# Reading the interface of a minibinder on a CBS-domain protein

The binder covers a mixed surface of helices, strands and loops on a CBS-domain-containing protein from Magnetobacterium. Aromatic and aliphatic side chains lie across it, with acidic and basic residues among them.

Target sequence: MIGDKKVQEMMVDIFEMPHIPYWFTIKQALRLLRKSYPDVKSYPYSMMILVFDEKYHLLGSVSIQEILRGLEPEILSPAMLVGAFKDDCQLPATSWEALFDIKGKEVLQHPVSEIMTPIDTFVNHDDPVTKAAYMMFCHNIPILPVLEGKKKLLGIIRMADIFHCIAAAI

Starting minibinder, 77 residues: MSKKLKKRRKKYQKLGEKNGKSNFDNPDAKLEITFDEDEDSLLSEEDEELIDAAWDWAEEQKKKGKKVVVIFKLKDN

Predicted structure:
């Protein structure tokens, strides 16, 4: 039963995760994602990069959604999308074909810290996996860092890992 | 250090201290690369090549089953 599984049984070891410092650019994040996940079809929801401070404390994560949103911040920011939804998702002032025309754009030079999803919630290695799943929904985040005690970051558990665990039991 | 970089460093130092720790202790292999802070914080083409090479090196170590870390730092002033 999934309720008998501990987070440490499903987590990804921190050394296995791609990572970058917060001052690296969106361009560098794209390059790292391509290197770390060369078969996009096999890992569409597991593709993510961890973002660290200068003392290598975890700050946040960057996935495909954060990248794409960051490539068109004036259109895809949460605030802009609230307005677009009220207007039946009509594009203001640009064509559909112009979206993501980013070659040579300044946006590629923006730091990943501007687009990352901050992480400020953790689980312990001996917590039930089901607690990790619930916390992900409560905080609307697809990933939780896994600690031993209060200080030691052992790895991360992803919503995709939990999904695969459930799916394998069927 | 530029005023923009100093402000950014303060913000993320505070966030990092609040949120947790890393555990890259005792890697089987480690590579540390330090970059100078330039006027616009853009990485040069040579810096980009070095970063790519470091990532390629790290992937090779992982394929050998090693725990590897690459650390990218900005030079302190």

All structures and outcomes here come from computation, and none has been measured. Each mutant is built on the running best and compared with it, and its swaps are carried forward only if the prediction improves.

## F24V

F24V is predicted to be deleterious. In the starting design, this binder loop phenylalanine sits against target Ile14, Phe15, His19, Phe52 and Tyr56. Valine reaches only Phe15 and Tyr56, so it is probably too small to cover this largely aromatic patch.

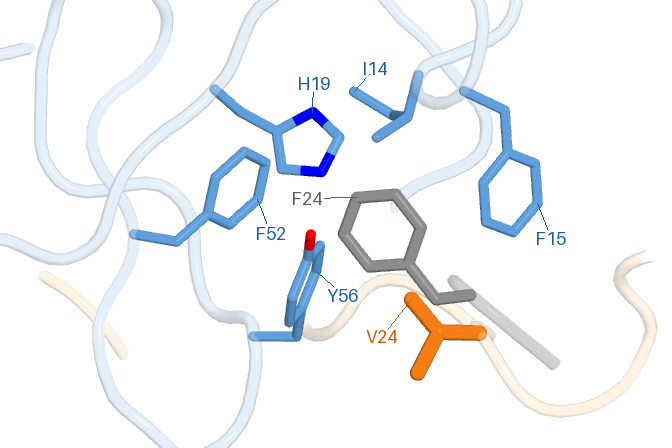
F24V, with the old side chain in gray, the new one in orange, and target Ile14, Phe15, His19, Phe52 and Tyr56 in blue. Throughout, dashed lines are the polar contacts of just the one model drawn; the text counts only contacts that most of the models share.

## K67W

K67W gives a poorer predicted binder. From this loop position, lysine and tryptophan both lie against target Phe15, so the indole finds no new partner. Contacts shift elsewhere, including binder Phe24 leaving target Ile14, but none clearly explains the result.

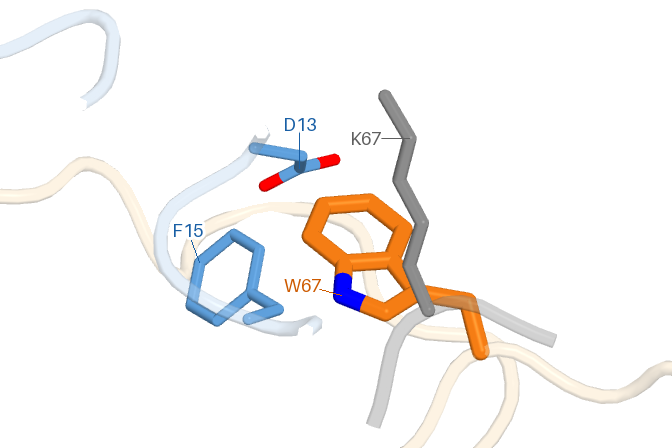
K67W beside target Asp13 and Phe15.

## K21I

K21I is predicted to be beneficial and becomes the running best. The lysine, in the loop after the binder's first helix, rests on target His57 and Lys151. Isoleucine instead settles among target Leu58, Phe122, Leu147 and Leu153, and its backbone hydrogen-bonds to that of Leu58. Nearby, binder Asn23 gains a hydrogen bond to the backbone of target Leu153. A branched, nonpolar side chain seems to suit this hydrophobic cluster, and may seat the loop for main-chain pairing.

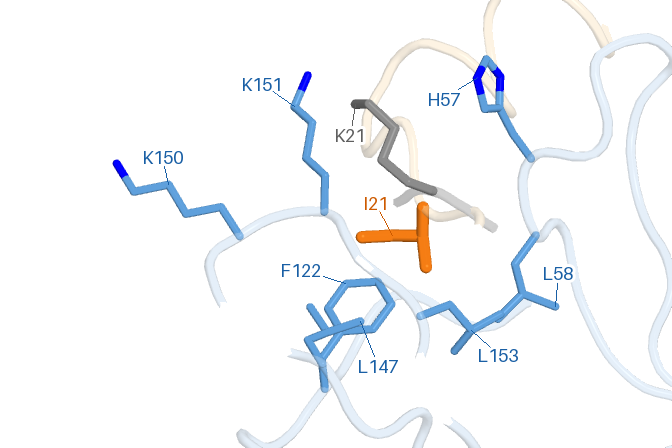
K21I with target His57, Leu58, Phe122, Leu147, Lys151 and Leu153.

## Y12E/L43I/F72S

Y12E/L43I/F72S is a poorer predicted binder than the K21I design. In the first helix, Tyr12 touches target Tyr22, Leu59, Ser113 and Met116, and glutamate loses Met116. Loop residue Ile43 keeps target Trp23 and adds target Phe24 and Gln28. In the second strand, Ser72 stays near target Pro21 and Phe24 but loses the backbone hydrogen bond to Tyr56. Trading aromatic rings for polar groups against nonpolar surface is a plausible cost, though the swaps cannot be separated.

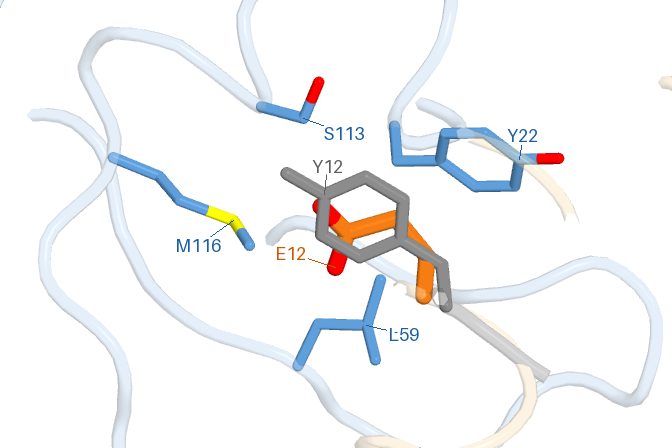
Y12E with target Tyr22, Leu59, Ser113 and Met116.

## D52I/V70L/L74F

Together, D52I/V70L/L74F are predicted to be deleterious. Asp52, in the binder's second helix, forms a salt bridge with target Arg31 and touches Lys35, whereas isoleucine merely leans on Arg31. In the second strand, the backbone hydrogen bond of residue 70 moves from target His19 to Tyr56, and Phe74 meets target Trp23 as leucine does. The lost charge pair is a reasonable suspect.

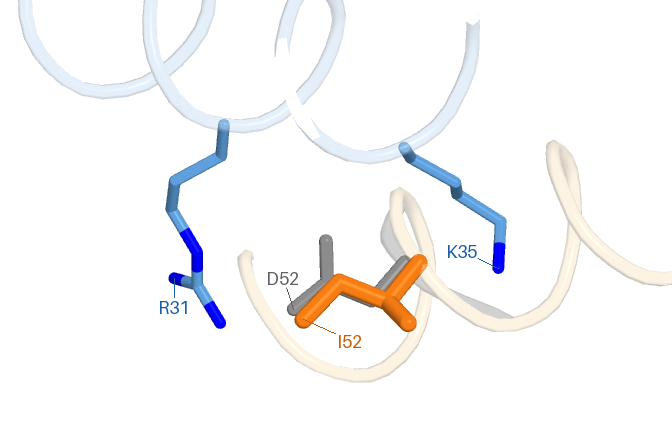
D52I facing target Arg31 and Lys35.

## Y12F/F24I/L74R

The Y12F/F24I/L74R mutant is a poorer predicted binder. Binder Phe12 loses target Leu59, and Ile24 keeps only Tyr56 of the target's aromatic patch. Binder Arg74 stays on target Trp23 while adding a hydrogen bond to Tyr22 and a salt bridge with Glu54. Those polar gains apparently cannot offset uncovering the patch, a reading that agrees with F24V.

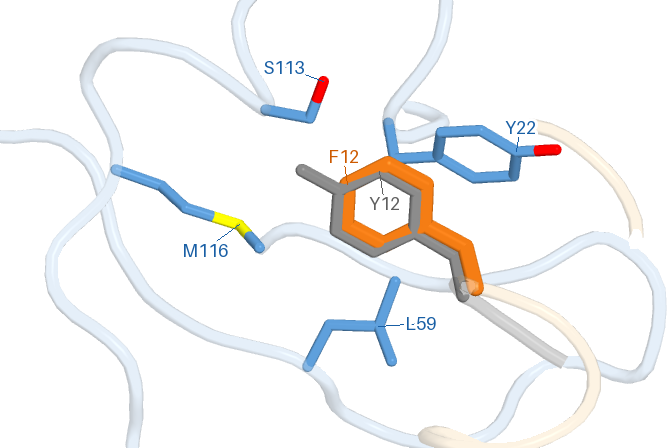
Y12F beside target Tyr22, Leu59, Ser113 and Met116.

## Y12H/E48Q/D56P

Y12H/E48Q/D56P is predicted to be strongly deleterious. Binder His12 loses target Met116. In the second helix, Gln48 trades a salt bridge with target Lys27 for a hydrogen bond to Gln28, and Pro56 gives up the salt bridge with target Lys35. Proline also lacks the amide hydrogen that a helix uses, so lost charge pairing and a disturbed backbone may both contribute.

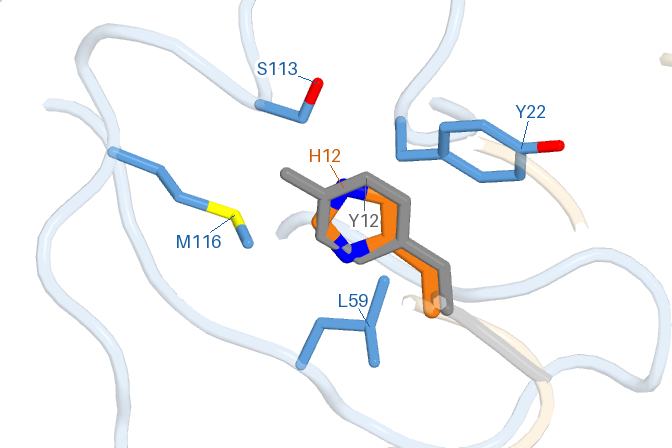
Y12H among target Tyr22, Leu59, Ser113 and Met116.

## N23D/P27I/D52S

N23D/P27I/D52S makes a poorer predicted binder. Loop residue Asp23 gains a salt bridge with target Lys152 but loses the hydrogen bond to the Leu153 backbone, perhaps because a carboxylate cannot donate one as an amide can. Binder Ile27 touches target Phe15 just as proline does, while Ser52 forfeits the salt bridge with target Arg31. Binder Ile21 also loses its main-chain pairing with target Leu58, leaving several possible causes.

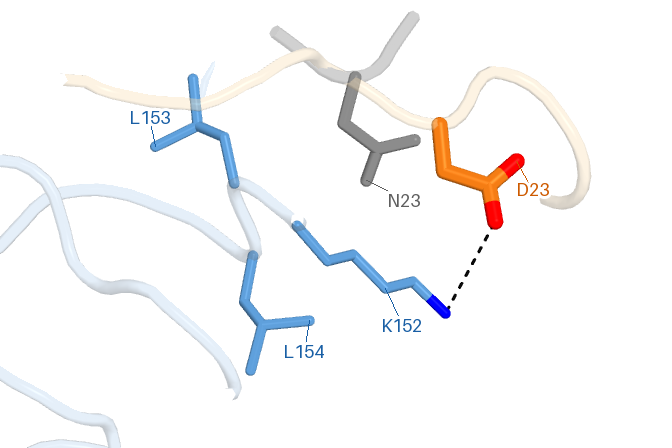
N23D alongside target Lys152, Leu153 and Leu154.

## Y12F

On its own, Y12F is predicted to be neutral, so tyrosine stays. The phenyl ring keeps target Tyr22, Leu59 and Ser113 and loses Met116. Neither the hydroxyl nor the methionine contact appears essential, which points toward the other swaps as the trouble in Y12F/F24I/L74R.

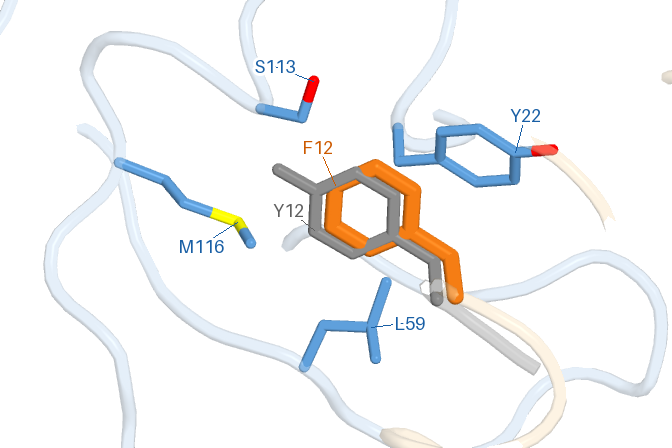
Y12F with target Tyr22, Leu59, Ser113 and Met116.

## S22E/F35A/I71L

The combination S22E/F35A/I71L is predicted to be deleterious. Binder Glu22 retains main-chain pairing with target Lys151 and Leu153, but loses serine's hydrogen bond to the Tyr56 backbone and its contact with His57. In the first strand, Ala35 no longer reaches target Trp23. Binder Leu71 stays on target Tyr56 and adds a backbone hydrogen bond to it. Losing either the small hydroxyl side chain or the ring could account for the decline.

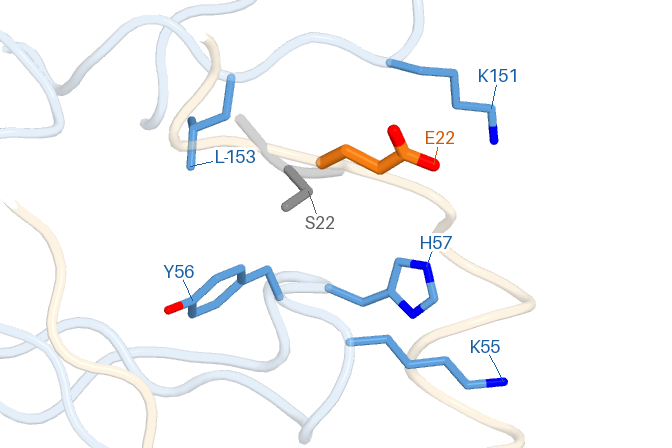
S22E near target Tyr56, His57, Lys151 and Leu153.

## E37P/L43K/E48D

E37P/L43K/E48D is a better predicted binder, and these swaps join K21I in the running best. Loop position 37 has no persistent target contact before or after. Binder residue 43 leaves target Trp23 and, as lysine, pairs with Glu106 and lies along Gln109. Binder Asp48 keeps the salt bridge with target Lys27 and adds a hydrogen bond to Gln28, while binder Glu45 now also pairs with Lys27. Better polar matching around the second helix may be responsible, although proline could also help by stiffening its loop.

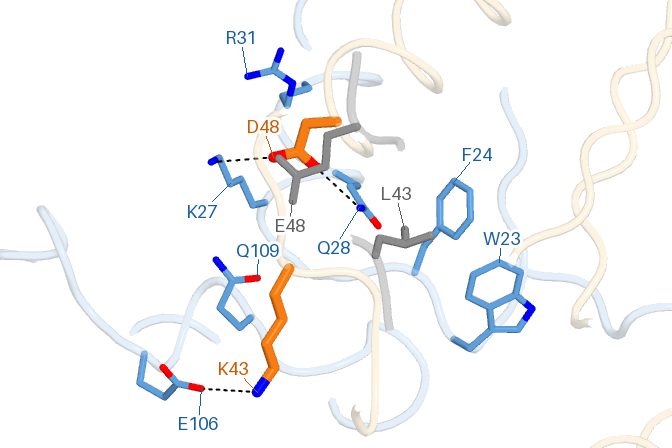
E48D and L43K with target Trp23, Lys27, Gln28, Glu106 and Gln109.

## Q13K/N19R/W55F

Q13K/N19R/W55F is predicted to be beneficial and is carried forward. In the first helix, Lys13 only grazes target Asp53, while Arg19 rests on target Phe122, which asparagine hardly reaches. In the second helix, Phe55 keeps target Phe24, Leu32 and Lys35 but gives up tryptophan's contacts with Ile20, Gln28 and Arg31. The salt bridge from binder Lys43 to target Glu106 also disappears. A long cationic side chain against an aromatic ring may help, but the contacts do not fully explain the gain.

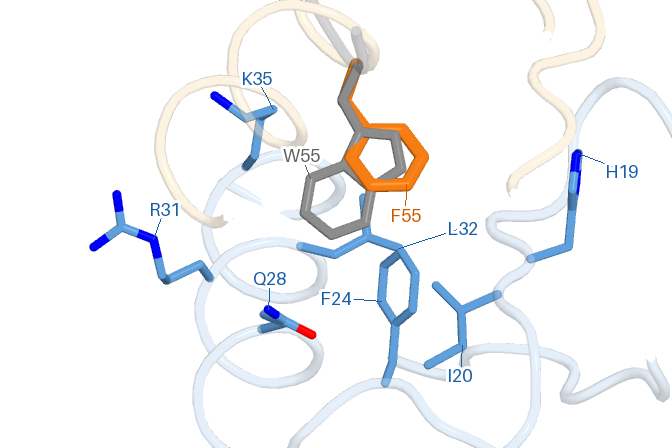
W55F with target Ile20, Phe24, Gln28, Arg31, Leu32 and Lys35.

## R8L/N23D/D25L

R8L/N23D/D25L is a far poorer predicted binder than the new running best. In the first helix, Leu8 gains target Tyr22 and Trp23 but sacrifices arginine's salt bridge with Glu114. Binder Asp23 again loses the hydrogen bond to the target Leu153 backbone, and residue 25 only brushes target Phe15 either way. Binder Arg19 also leaves target Phe122, and Ser22 loses its bond to the target Tyr56 backbone, suggesting that the disturbance spreads.

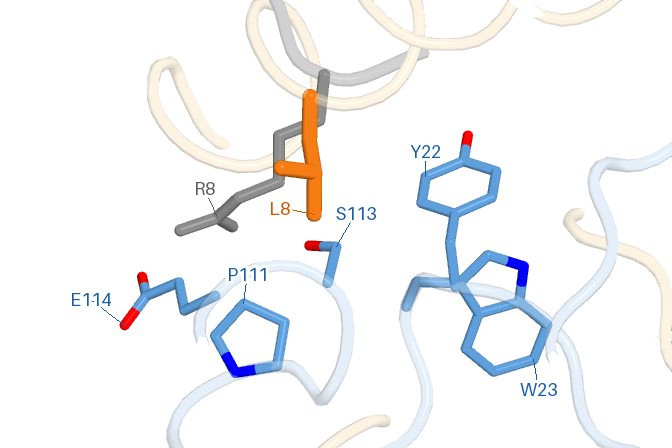
R8L beside target Tyr22, Trp23, Pro111 and Glu114.

## R19K

R19K is neutral in the prediction, and arginine is retained. Lysine still lies on target Phe122 and adds a salt bridge with Asp120. Either long basic side chain seems to serve, and the extra pair may bring little because charges must shed water to meet.

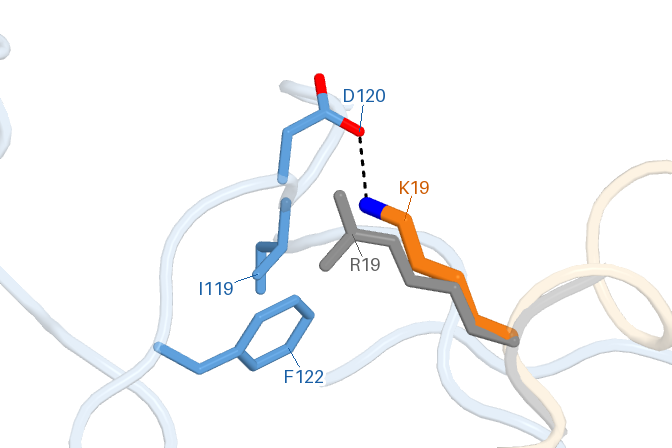
R19K with target Ile119, Asp120 and Phe122.

## Y12F/F24Y/F72Y

Y12F/F24Y/F72Y is predicted to be deleterious. Each ring keeps its target partners, and binder Tyr24 even adds a hydrogen bond to the backbone of target Ile14, though binder Phe55 slips off target Phe24. The contacts offer no clear explanation. Since Y12F alone is neutral in an earlier design, the new hydroxyls may be costly in nonpolar surroundings.

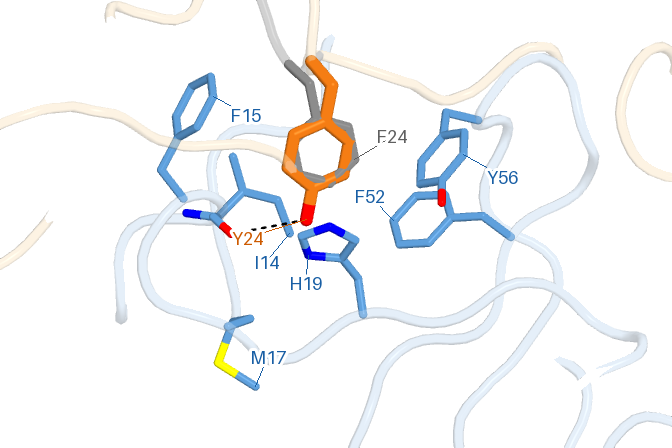
F24Y among target Ile14, Phe15, His19, Phe52 and Tyr56.

## R19P/F24Q/K43Y

R19P/F24Q/K43Y yields a much poorer predicted binder. Binder Gln24 keeps only Phe15 of the target's aromatic patch and bonds to the Leu153 backbone. Binder Pro19 touches target Phe122, Leu147 and Lys151 and pairs with the Leu58 backbone, while binder Ile21 loses that pairing along with Phe122 and Leu147. Binder Tyr43 adds target Thr25 to its Gln109 contact. The loop appears to shift, with both of its hydrophobic anchors compromised.

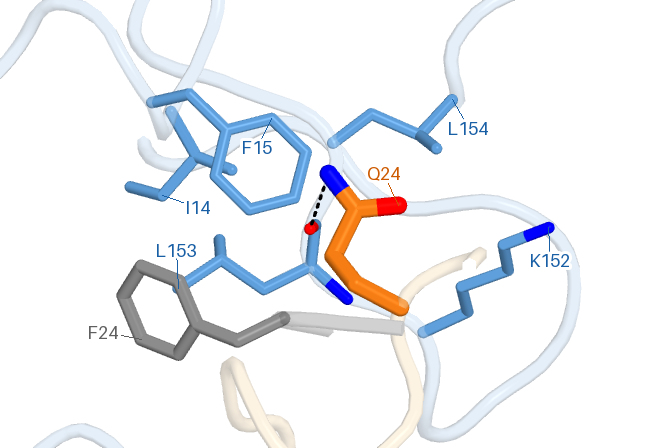
F24Q, with the old binder laid onto the new pose, near target Ile14, Phe15, Lys152, Leu153 and Leu154.

## G16K/D25F/L74E

The prediction for G16K/D25F/L74E is strongly deleterious. In the first helix, Lys16 puts a positive charge near target Lys55, where glycine only skims the surface. Binder Glu74 still touches target Trp23 but brings a negative charge near Glu54, and binder Phe25 gains target Tyr56. Binder Arg8 and Arg9 lose their salt bridges with target Glu114 and Glu54. Repulsion, perhaps with crowding beneath the helix, is a likely contributor.

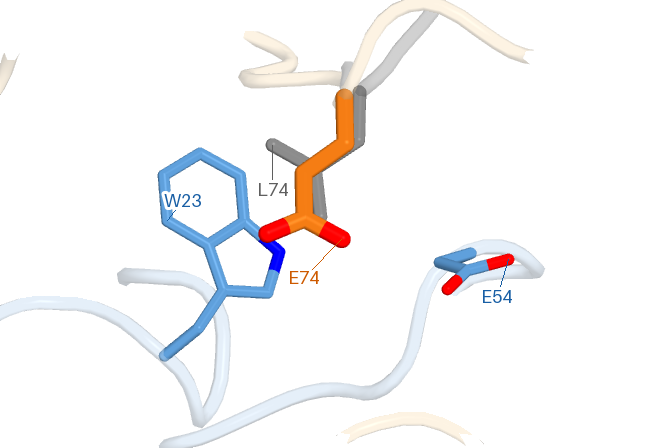
L74E beside target Trp23 and Glu54.

## K3E/K14E/L15E

K3E/K14E/L15E is predicted to be neutral and is not kept. First-helix positions 3 and 14 make no lasting contact with the target, and position 15 only grazes target Leu59 as either residue. Their peripheral placement probably explains why so large a change in charge is tolerated.

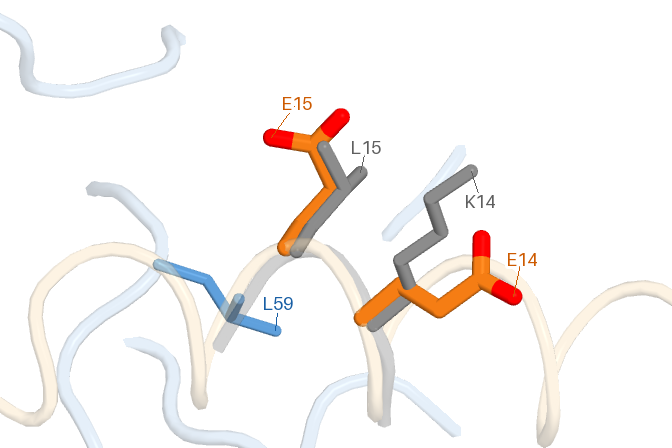
L15E and K14E with target Leu59.

## The design with Q13K/N19R/K21I/E37P/L43K/E48D/W55F

The overall best carries Q13K/N19R/K21I/E37P/L43K/E48D/W55F. It is a far better predicted binder than the start, and its interface is modelled with confidence. Of these swaps, only K21I has its benefit isolated.

Final sequence: MSKKLKKRRKKYKKLGEKRGISNFDNPDAKLEITFDPDEDSLKSEEDDELIDAAFDWAEEQKKKGKKVVVIFKLKDN

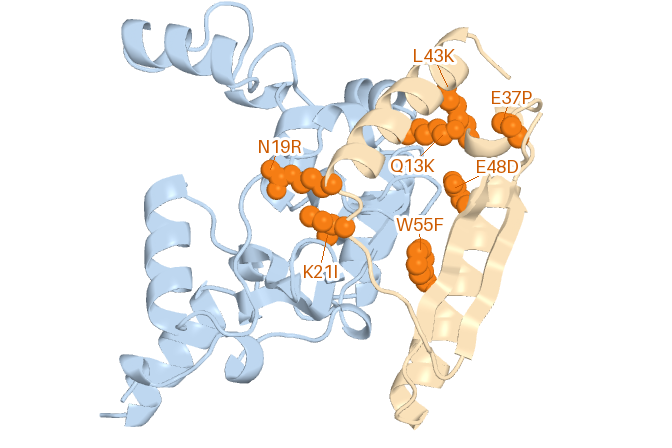
The final complex, with the target in pale blue, the binder in pale orange and side chains that differ from the start as orange spheres.

## What this target wants from a binder

The predictions favor a binder loop with two hydrophobic anchors: isoleucine at 21 against target Phe122, Leu147 and Leu153, and phenylalanine at 24 on the patch around target Phe15, Phe52 and Tyr56. Between them, Ser22 and Asn23 supply compact polar side chains that hydrogen-bond to the target backbone.

On the first helix, they favor tyrosine or phenylalanine at 12 and a long basic residue at 19, with Arg8 and Arg9 facing target Glu114 and Glu54. On the second, acids at 45, 48, 52 and 56 match target Lys27, Arg31 and Lys35. Binder Phe35, Phe55, Phe72 and Leu74 cover the nonpolar surface around target Trp23 and Phe24. Much of this rests on combined swaps, so individual preferences are less certain.

The predictions argue against shrinking binder Phe24 and, more tentatively, against making the rings at 24 and 72 more polar, removing the second helix's acids, putting proline in a contacting helix or bringing like charges together. An added salt bridge or a bigger ring is not in itself a predicted gain.